Mutating a helical minibinder against bacterial Dps

The surface that this binder covers on Dps, the bacterial DNA starvation/stationary phase protection protein, is largely nonpolar. It takes in the proline-rich start of one helix, a short piece of another, and the C-terminal helix with its exposed tryptophan. The 65-residue minibinder lays two helices across it. Every structure and binding effect described here is a computational prediction, not a measurement.

Target sequence: MTRATVKSSVPNVAVRTSTPSALNETSRERIVAALNERLAEGIDLHSQVKVAHWNVKGPGFPTLHPLFETFATALAQWNDELAERAVILGGTACGTTRIAARTSRLAELPLEVQRDVELAELLIARFDAFSEGLRDTRLMAEESGDIDTADLLTGILQQHEKHGWFLRATLGV

Starting binder sequence: RPMSKLTPEERQRRMEEVEEFFEMMQESLEEYAEYDGLDPDSPEYKEARAYAEEMVARLLEIVAQ

Computed backbone of the complex, before any changes:
């Protein structure tokens, strides 16, 4: 824990009027826009994973039904983290379903596909697209000197990679 | 083939993750049989169990590398 000042009876003599952002305005705006693009994809993917969780059929049902719920729970948390980072950087979290629908690069999930392995293949493609966007945003954050955003995205990517590993293990079963 | 890509610590962590997944699957298979009225000897239950076991086997192959 960071030690707080113990001189409560001595006022801070010099306080700067504001702490400027470490990022210039252009970089901040680009990162906020990229975070909102990832947020839109995260909201869309969360919905697609829930749909797969509801509709999955076949011998893989007892396996994939709870696994998809695990993925959805993680995405909900990551969406919160992406949104709040955009706000911390001075932006607005743009996360309504209509915004996500027009912003997400993810392909629409065909609702008639309900077989376990086929659903897993569809989700893998979407997981890969989400990972690509996360990596692109992380690179942008790194190049701009926003290490805190890059660190956040690294944490999300590490967990998403684990989920992708599990999902890929279902192929060809 | 290259030497193992996992350190002993990474291998242990990955093994624990696979074990946790297998435990979740055992619970899910029991619920599936109960709610769908499946006999554990039925073809449907055996196929569902085989699916989960095959997935675990694939995960373990990666951990072994």
């Amino acid at each position: 824990m960071t030690r707080a000042t113990v001189k409560s009876s001595v006022p801070n003599v010099a306080v700067r009027t504001s702490t400027p952002s470490a990022l210039n305005e252009t970089s901040r705006e680009r990162i906020v826009a990229a975070l909102n693009e990832r947020l839109a994809e995260g909201i869309d993917l969360h919905s697609q994973v829930k749909v797969a969780h509801w509709n999955v059929k076949g011998p893989g049902f007892p396996t994939l039904h709870p696994l998809f719920e695990t993925f959805a729970t993680a995405l909900a948390q990551w969406n919160d983290e992406l949104a709040e980072r955009a706000v911390i950087l001075g932006g607005t979290a743009c996360g309504t379903t209509r915004i996500a629908a027009r912003t997400s690069r993810l392909a629409e999930l065909p609702l008639e596909v309900q077989r376990d392995v086929e659903l897993a293949e569809l989700l893998i493609a979407r997981f890969d697209a989400f990972s690509e966007g996360l990596r692109d945003t992380r690179l942008m954050a790194e190049e701009s000197g926003d290490i805190d955003t890059a660190d956040l995205l690294t944490g999300i990517l590490q967990q998403h990679e684990k989920h992708g590993w599990f999902l890929r293990a279902t192929l060809g079963v | 083939r290259p030497m193992s890509k996992l350190t002993p610590e990474e291998r242990q962590r990955r093994m624990e993750e696979v074990e946790e997944f297998f435990e979740m699957m055992q619970e899910s298979l029991e619920e599936y049989a109960e709610y769908d009225g499946l006999d554990p000897d039925s073809p449907e239950y055996k196929e569902a169990r085989a699916y989960a076991e095959e997935m675990v086997a694939r995960l373990l192959e990666i951990v072994a590398q």

Each trial mutates the binder in the best design so far, initially the starting sequence, and is judged against that design.

Trial 1 combines Y32K, E47K and R58Q. Binder Y32 rests on target F61 and P62, and binder E47 on target P59. Binder R58 touches target A169 and hydrogen-bonds to the backbone of target L171 and G172. The set is predicted to destabilize the complex severely, and no reliable pose emerges. Losing an aromatic face and the arginine's reach could both matter.

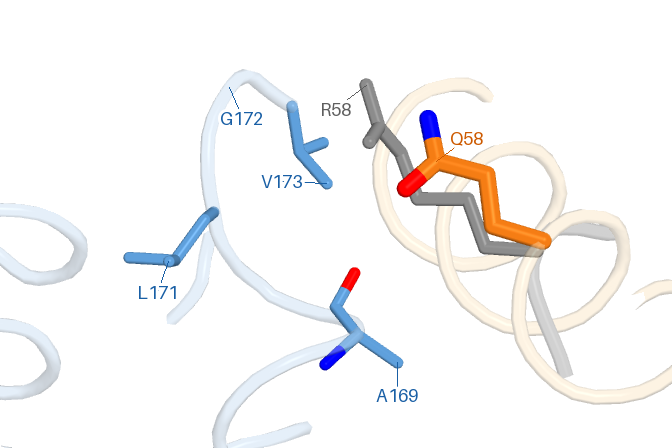
R58Q, overlaid on the earlier pose, near target A169 and L171 to V173, with the old side chain gray, the new one orange and the target blue. Here and below, any dashes link polar atoms that lie close in one sampled model; the text goes by what most predictions agree on, which may be fewer bonds.

Trial 2 makes E47Y, Y51V and R58W. Binder Y51 sits among target P59, G60, T63, D116, V117 and V173, between binder E47 on target P59 and binder R58 at the target's C-terminus. Binding is predicted to be greatly impaired, and the placement becomes uncertain. Valine is probably too short to fill the tyrosine's pocket, though the other mutations may contribute.

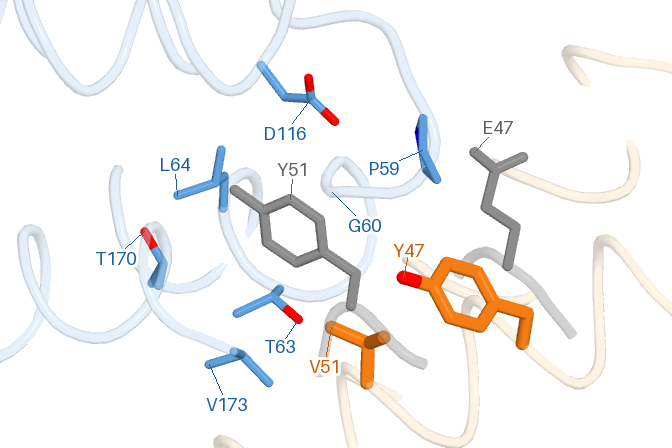
Y51V and E47Y with target P59, G60, T63, D116 and V173.

Trial 3 is A52T, at a second-helix alanine that only grazes target T63. The mutation is predicted to be harmful. There is no dependable pose to explain why, but a hydroxyl may be poorly accommodated here.

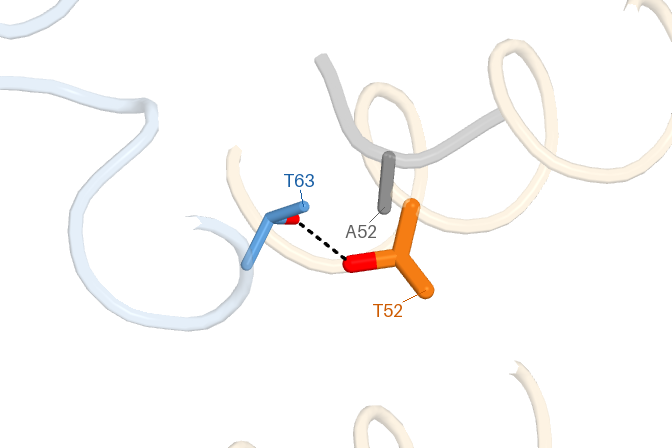
A52T beside target T63.

Trial 4 brings together R14Y, S28I and M55I. Binder R14 lies on target W165, binder S28 hydrogen-bonds to the backbone of target P62, and binder M55 touches target F166, A169 and T170. Predicted binding diminishes sharply, with no convincing arrangement of the chains. Isoleucine can neither make serine's hydrogen bond nor bend like methionine, and either could be costly.

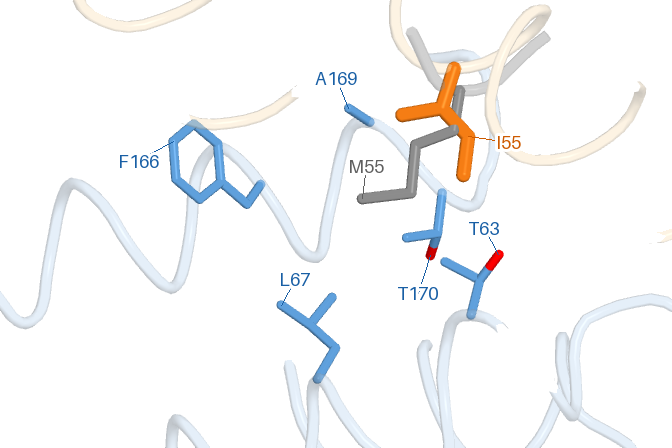
M55I near target F166, A169 and T170.

Trial 5 introduces L29D, A48Y and L59F. Binder L29 and A48 both touch target P62, while binder L59 nestles against target W165, F166 and A169. The prediction is a strongly destabilized complex with no clear pose. A charge beside the proline and two bulkier side chains are all plausible causes.

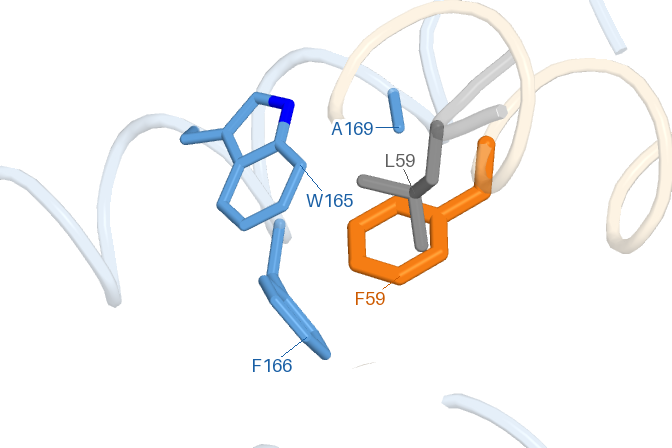
L59F, overlaid on the earlier pose, with target W165, F166 and A169.

Trial 6 pairs L59F, at the same leucine, with L29N next to target P62 and R58K at the arginine that bonds to the target's C-terminal backbone. This combination is predicted to be very harmful, and the pose is unresolved. Lysine keeps the charge but has fewer hydrogen-bond donors, and phenylalanine may crowd the target's rings. Neither is tested alone.

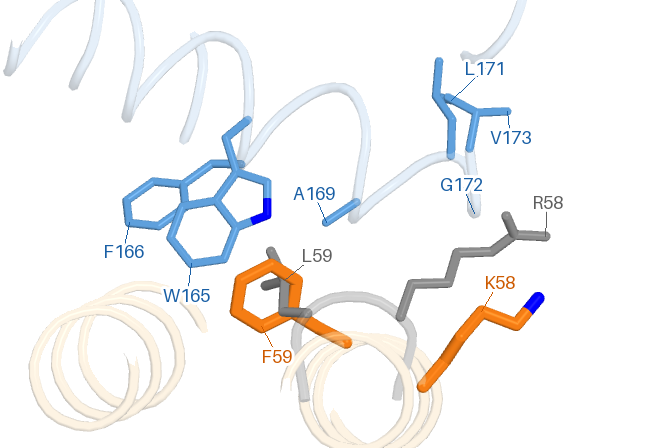
L59F and R58K with target W165, F166, A169, L171 and G172.

Trial 7 changes only that leucine, with L59M, facing target W165, F166 and A169. It is predicted to impair binding. Methionine is similarly nonpolar, and without a trustworthy pose the loss has no clear explanation.

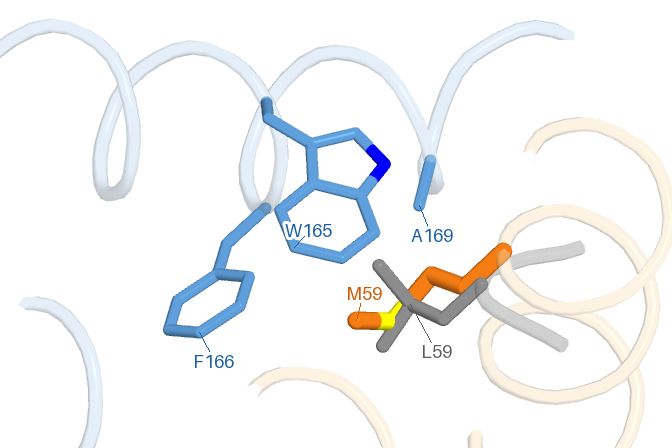
L59M facing target W165, F166 and A169.

Trial 8 is Y51F, which removes the hydroxyl from the ring lying among target P59, G60, T63, D116, V117 and V173. The mutation is predicted to boost binding greatly, and the variant becomes the best design so far. Binder F51 keeps those neighbors and adds target L64. Binder M55 trades target F166 for T63, and binder R58 now lies against target G172. The likely reason is that a plain ring settles into this mostly nonpolar pocket without having to accommodate a polar tip.

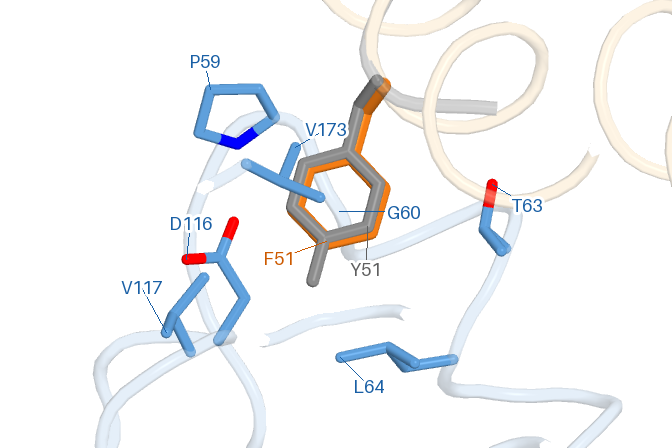
Y51F among target P59, G60, T63, L64, D116, V117 and V173.

Trial 9 is F51L, replacing the ring that now reaches target L64 as well as D116, V117 and V173. A large drop in binding is predicted. The leucine only brushes target P59, G60 and T63, and the binder shifts. Its S28 and Y35 gain contacts around target F61, P62 and P66, while its R14, E17 and V18 leave target W165 and K162. Being nonpolar seems insufficient without the ring's size and shape.

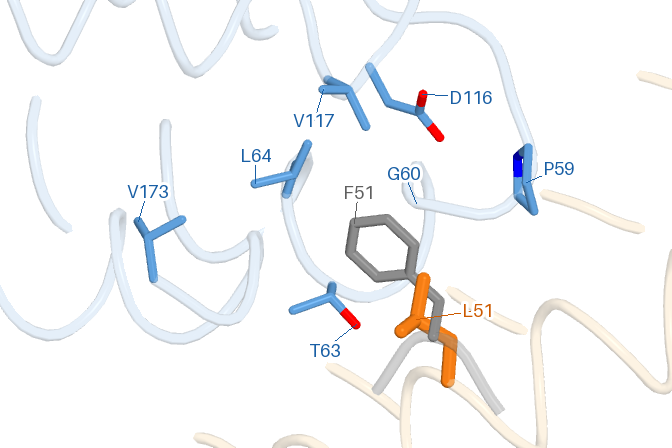
F51L with target P59, G60, T63, L64, D116, V117 and V173.

Trial 10 combines Y32W, A52I and I62E. Binder Y32 covers target F61 and P62, binder A52 grazes target T63, and binder I62 leans on target W165. Together they are predicted to improve binding, and all are carried into the new best design so far. Binder W32 keeps the tyrosine's partners, I52 still scarcely meets the target, and E62 hydrogen-bonds to target W165. Binder M25 gains target P66, while binder F21 loses target T63 and binder L29 slips back from target P62. The broader ring and the new hydrogen bond are plausible contributors, but no mutation can be credited individually.

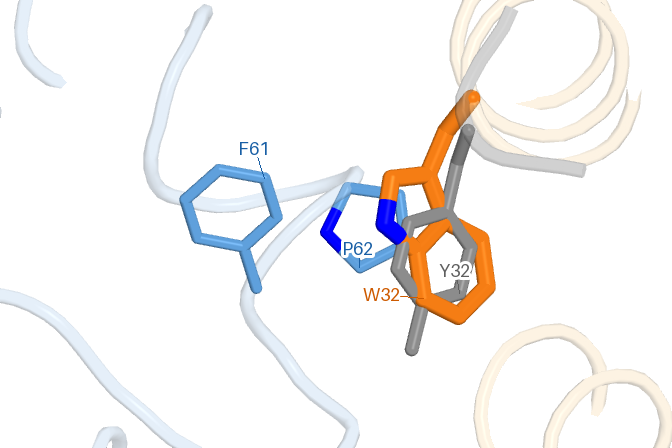
Y32W against target F61 and P62.

Trial 11 makes E47Y, F51Y and E62K, at the binder's contact with target P59, its pocket ring, and its hydrogen bond to target W165. The complex is predicted to be much less stable, and no pose is credible. The pocket hydroxyl returns, and lysine cannot accept a hydrogen bond from tryptophan, so there is more than one possible cause.

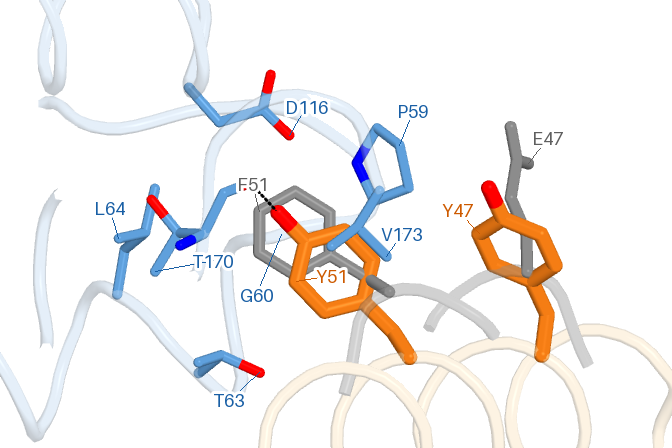
F51Y and E47Y near target P59, G60, T63, L64 and V173.

Trial 12 tests F51Y alone, in the pocket lined by target residues including L64, D116 and V117. It is predicted to diminish binding substantially. The tyrosine keeps target P59, G60, T63 and V173 but loses L64, D116 and V117. Binder R58 leaves target A169, and binder S28 gains target P66. This mirrors trial 8 and suggests that the hydroxyl keeps the ring from seating fully.

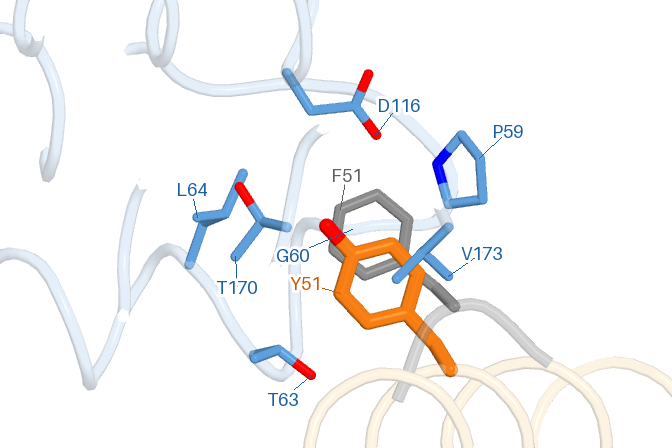
F51Y among target P59, G60, T63, L64, D116, T170 and V173.

Trial 13 is R1M, at the binder's N-terminus, where the arginine has no lasting contact with the target. The swap is predicted to be harmless but no help, and it is not kept. Methionine makes no steady contact either, which probably explains the indifference.

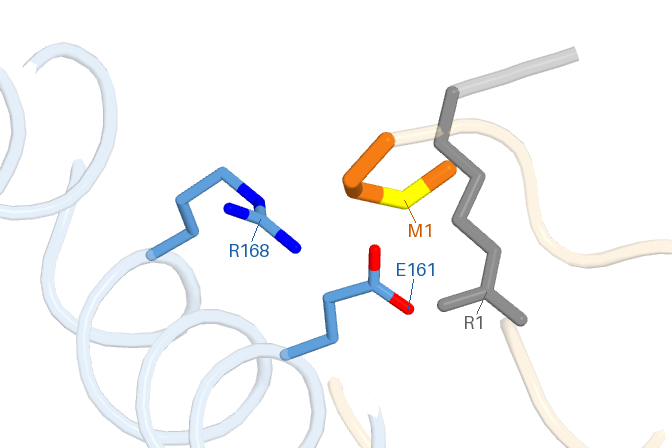
R1M with target E161 and R168.

Trial 14 applies E47I, M55V and R58Q. Binder E47 touches target P59, binder M55 spans target T63, A169 and T170, and binder R58 lies on target A169 and G172. The three are predicted to impair binding. Isoleucine retains target P59, but valine reaches only T170 and glutamine only A169. Binder F51 loses target L64 and D116, and contact with target P66 passes from binder M25 to M24 and S28. Shorter side chains may leave the pocket ring less well supported.

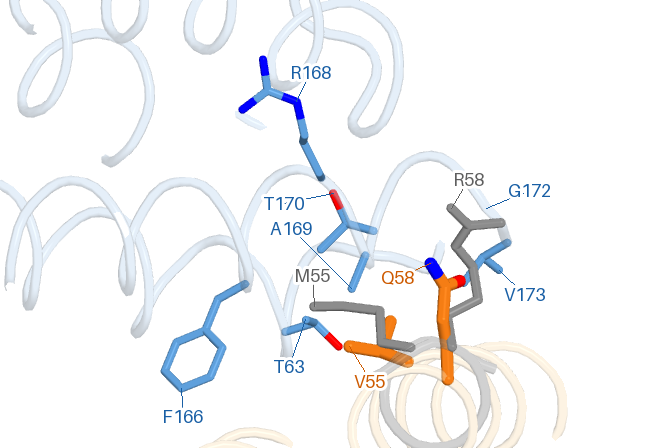
M55V and R58Q near target T63, A169, T170 and G172.

Trial 15 consists of E17I, A48T and V63Q. Binder E17 forms a salt bridge with target K162, binder A48 touches target P62, and binder V63 sits on target W165. The predicted effect is severely harmful. Binder I17 moves onto target W165 and F166, and binder T48 keeps target P62 while hydrogen-bonding to the backbone of target P59. Binder Q63 holds no steady contact, and binder M25 loses target P66. The new interactions apparently fail to make up for the lost ones, the salt bridge among them.

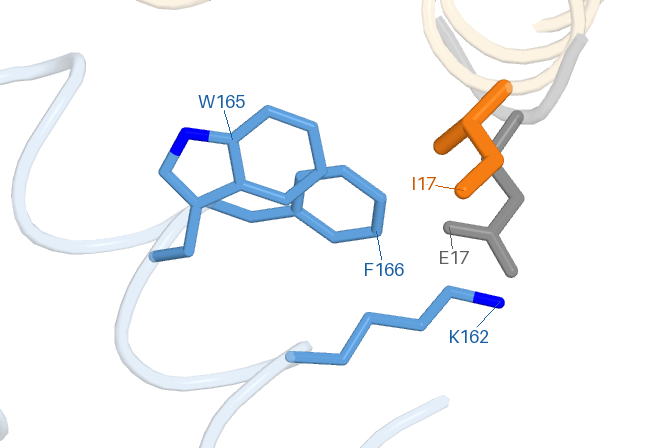
E17I near target K162, W165 and F166.

Trial 16 is L29H, at a leucine now only just in reach of target P62. Predicted binding is essentially unchanged, so the leucine stays. The histidine lies against target P62 and hydrogen-bonds to target T63, while binder F51 loses target V117 and binder M55 exchanges target T63 for F166. These gains and losses may cancel.

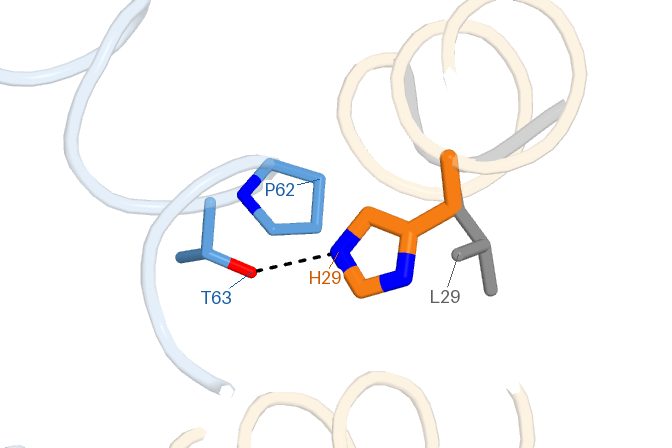
L29H beside target P62 and T63.

Trial 17 is L6M, in the binder's N-terminal loop, where the leucine does not engage the target. It is predicted to be neutral and is not adopted. The methionine also stays clear of the target, so little effect would be expected.

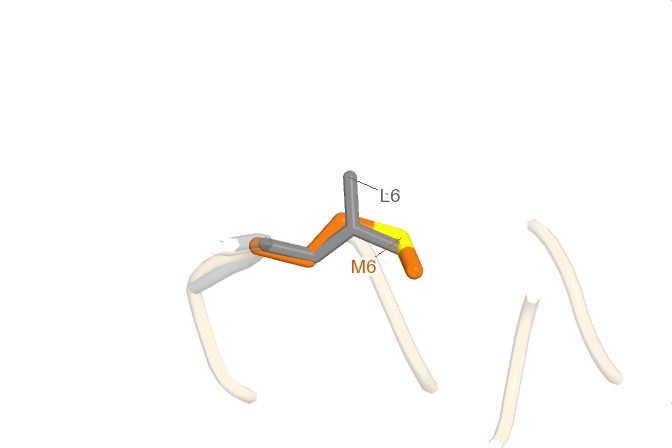
L6M, with no target residue close enough to draw.

Trial 18 returns to L59M, with the leucine still against target W165, F166 and A169. This time it is predicted to be harmless, though without benefit, and is left out. Methionine keeps the same partners, binder L29 regains target P62, and binder M25 loses target P66. The contrast with trial 7 suggests that tolerance here depends on the rest of the interface.

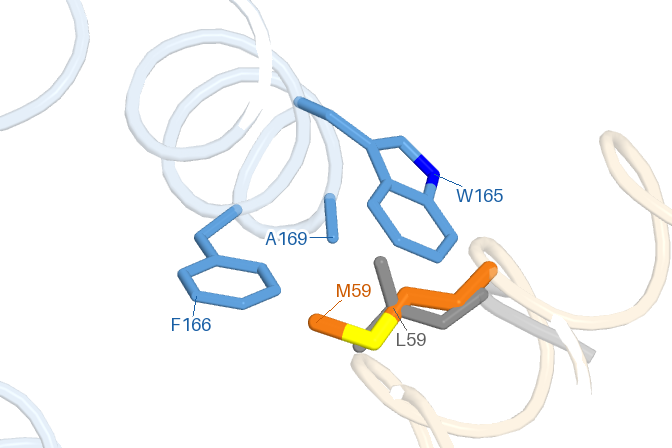
L59M against target W165, F166 and A169.

Trial 19 combines R1H, F21M and F51Y. Binder R1 has no steady partner, binder F21 lies on target L67 and F166, and binder F51 fills the pocket. The set is predicted to destabilize the complex. Binder H1 stays free, and M21 keeps only target F166. Binder Y51 touches target G60, T63 and T170 and hydrogen-bonds to the T170 backbone, giving up its other pocket contacts. Nearby packing rearranges, and binder V18 leaves target W165. Even with a hydrogen-bond partner, tyrosine seems to fit poorly, although F21M may share the cost.

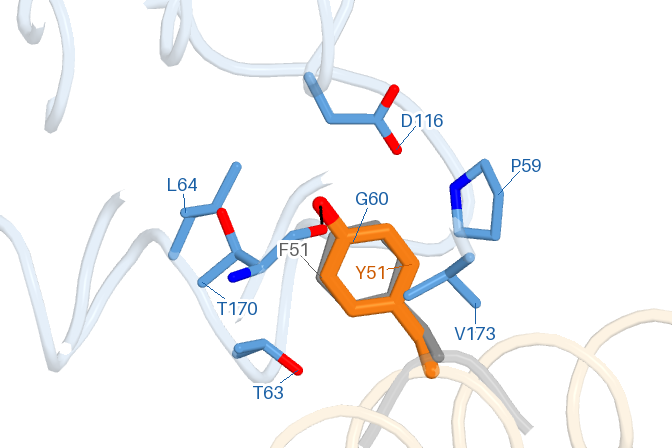
F51Y with target G60, T63, L64, D116, T170 and V173.

The best design overall comes from trial 10 and carries Y32W, Y51F, A52I and I62E. It is predicted to bind far better than the starting design, with a confidently modelled interface.

Final binder sequence: RPMSKLTPEERQRRMEEVEEFFEMMQESLEEWAEYDGLDPDSPEYKEARAFIEEMVARLLEEVAQ

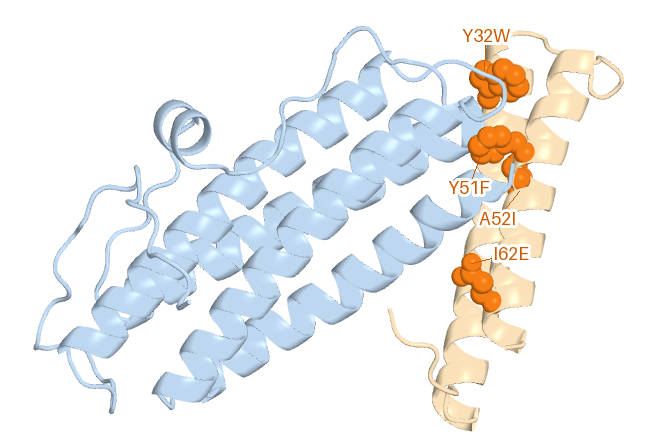
The final complex, with the target pale blue, the binder pale orange and the mutated side chains as orange spheres.

Above all, the predictions favor phenylalanine at binder position 51, in the pocket formed by target P59, G60, T63, L64, D116, V117 and V173. Single mutations argue against both tyrosine and the smaller leucine there. Long side chains at binder 55 and 58, methionine and arginine, appear to suit the neighboring C-terminal helix of the target, though that evidence comes from combined mutations.

Around target W165, the favored design has nonpolar V18, L59 and V63, the long R14, and a hydrogen-bond acceptor in E62, with binder E17 pairing with target K162 nearby. It sets the ring of binder F21 on target L67 and F166. Near target F61 and P62, it uses a large aromatic at binder 32, a hydrogen-bonding serine at 28 and a small alanine at 48. Threonine at binder 52 and methionine at 59 are best avoided, as neither shows a predicted gain and each can be harmful. The mutations tried in the binder's N-terminal loop offer nothing, and an added hydrogen bond is not predicted to help when packing in the pocket is lost along with it.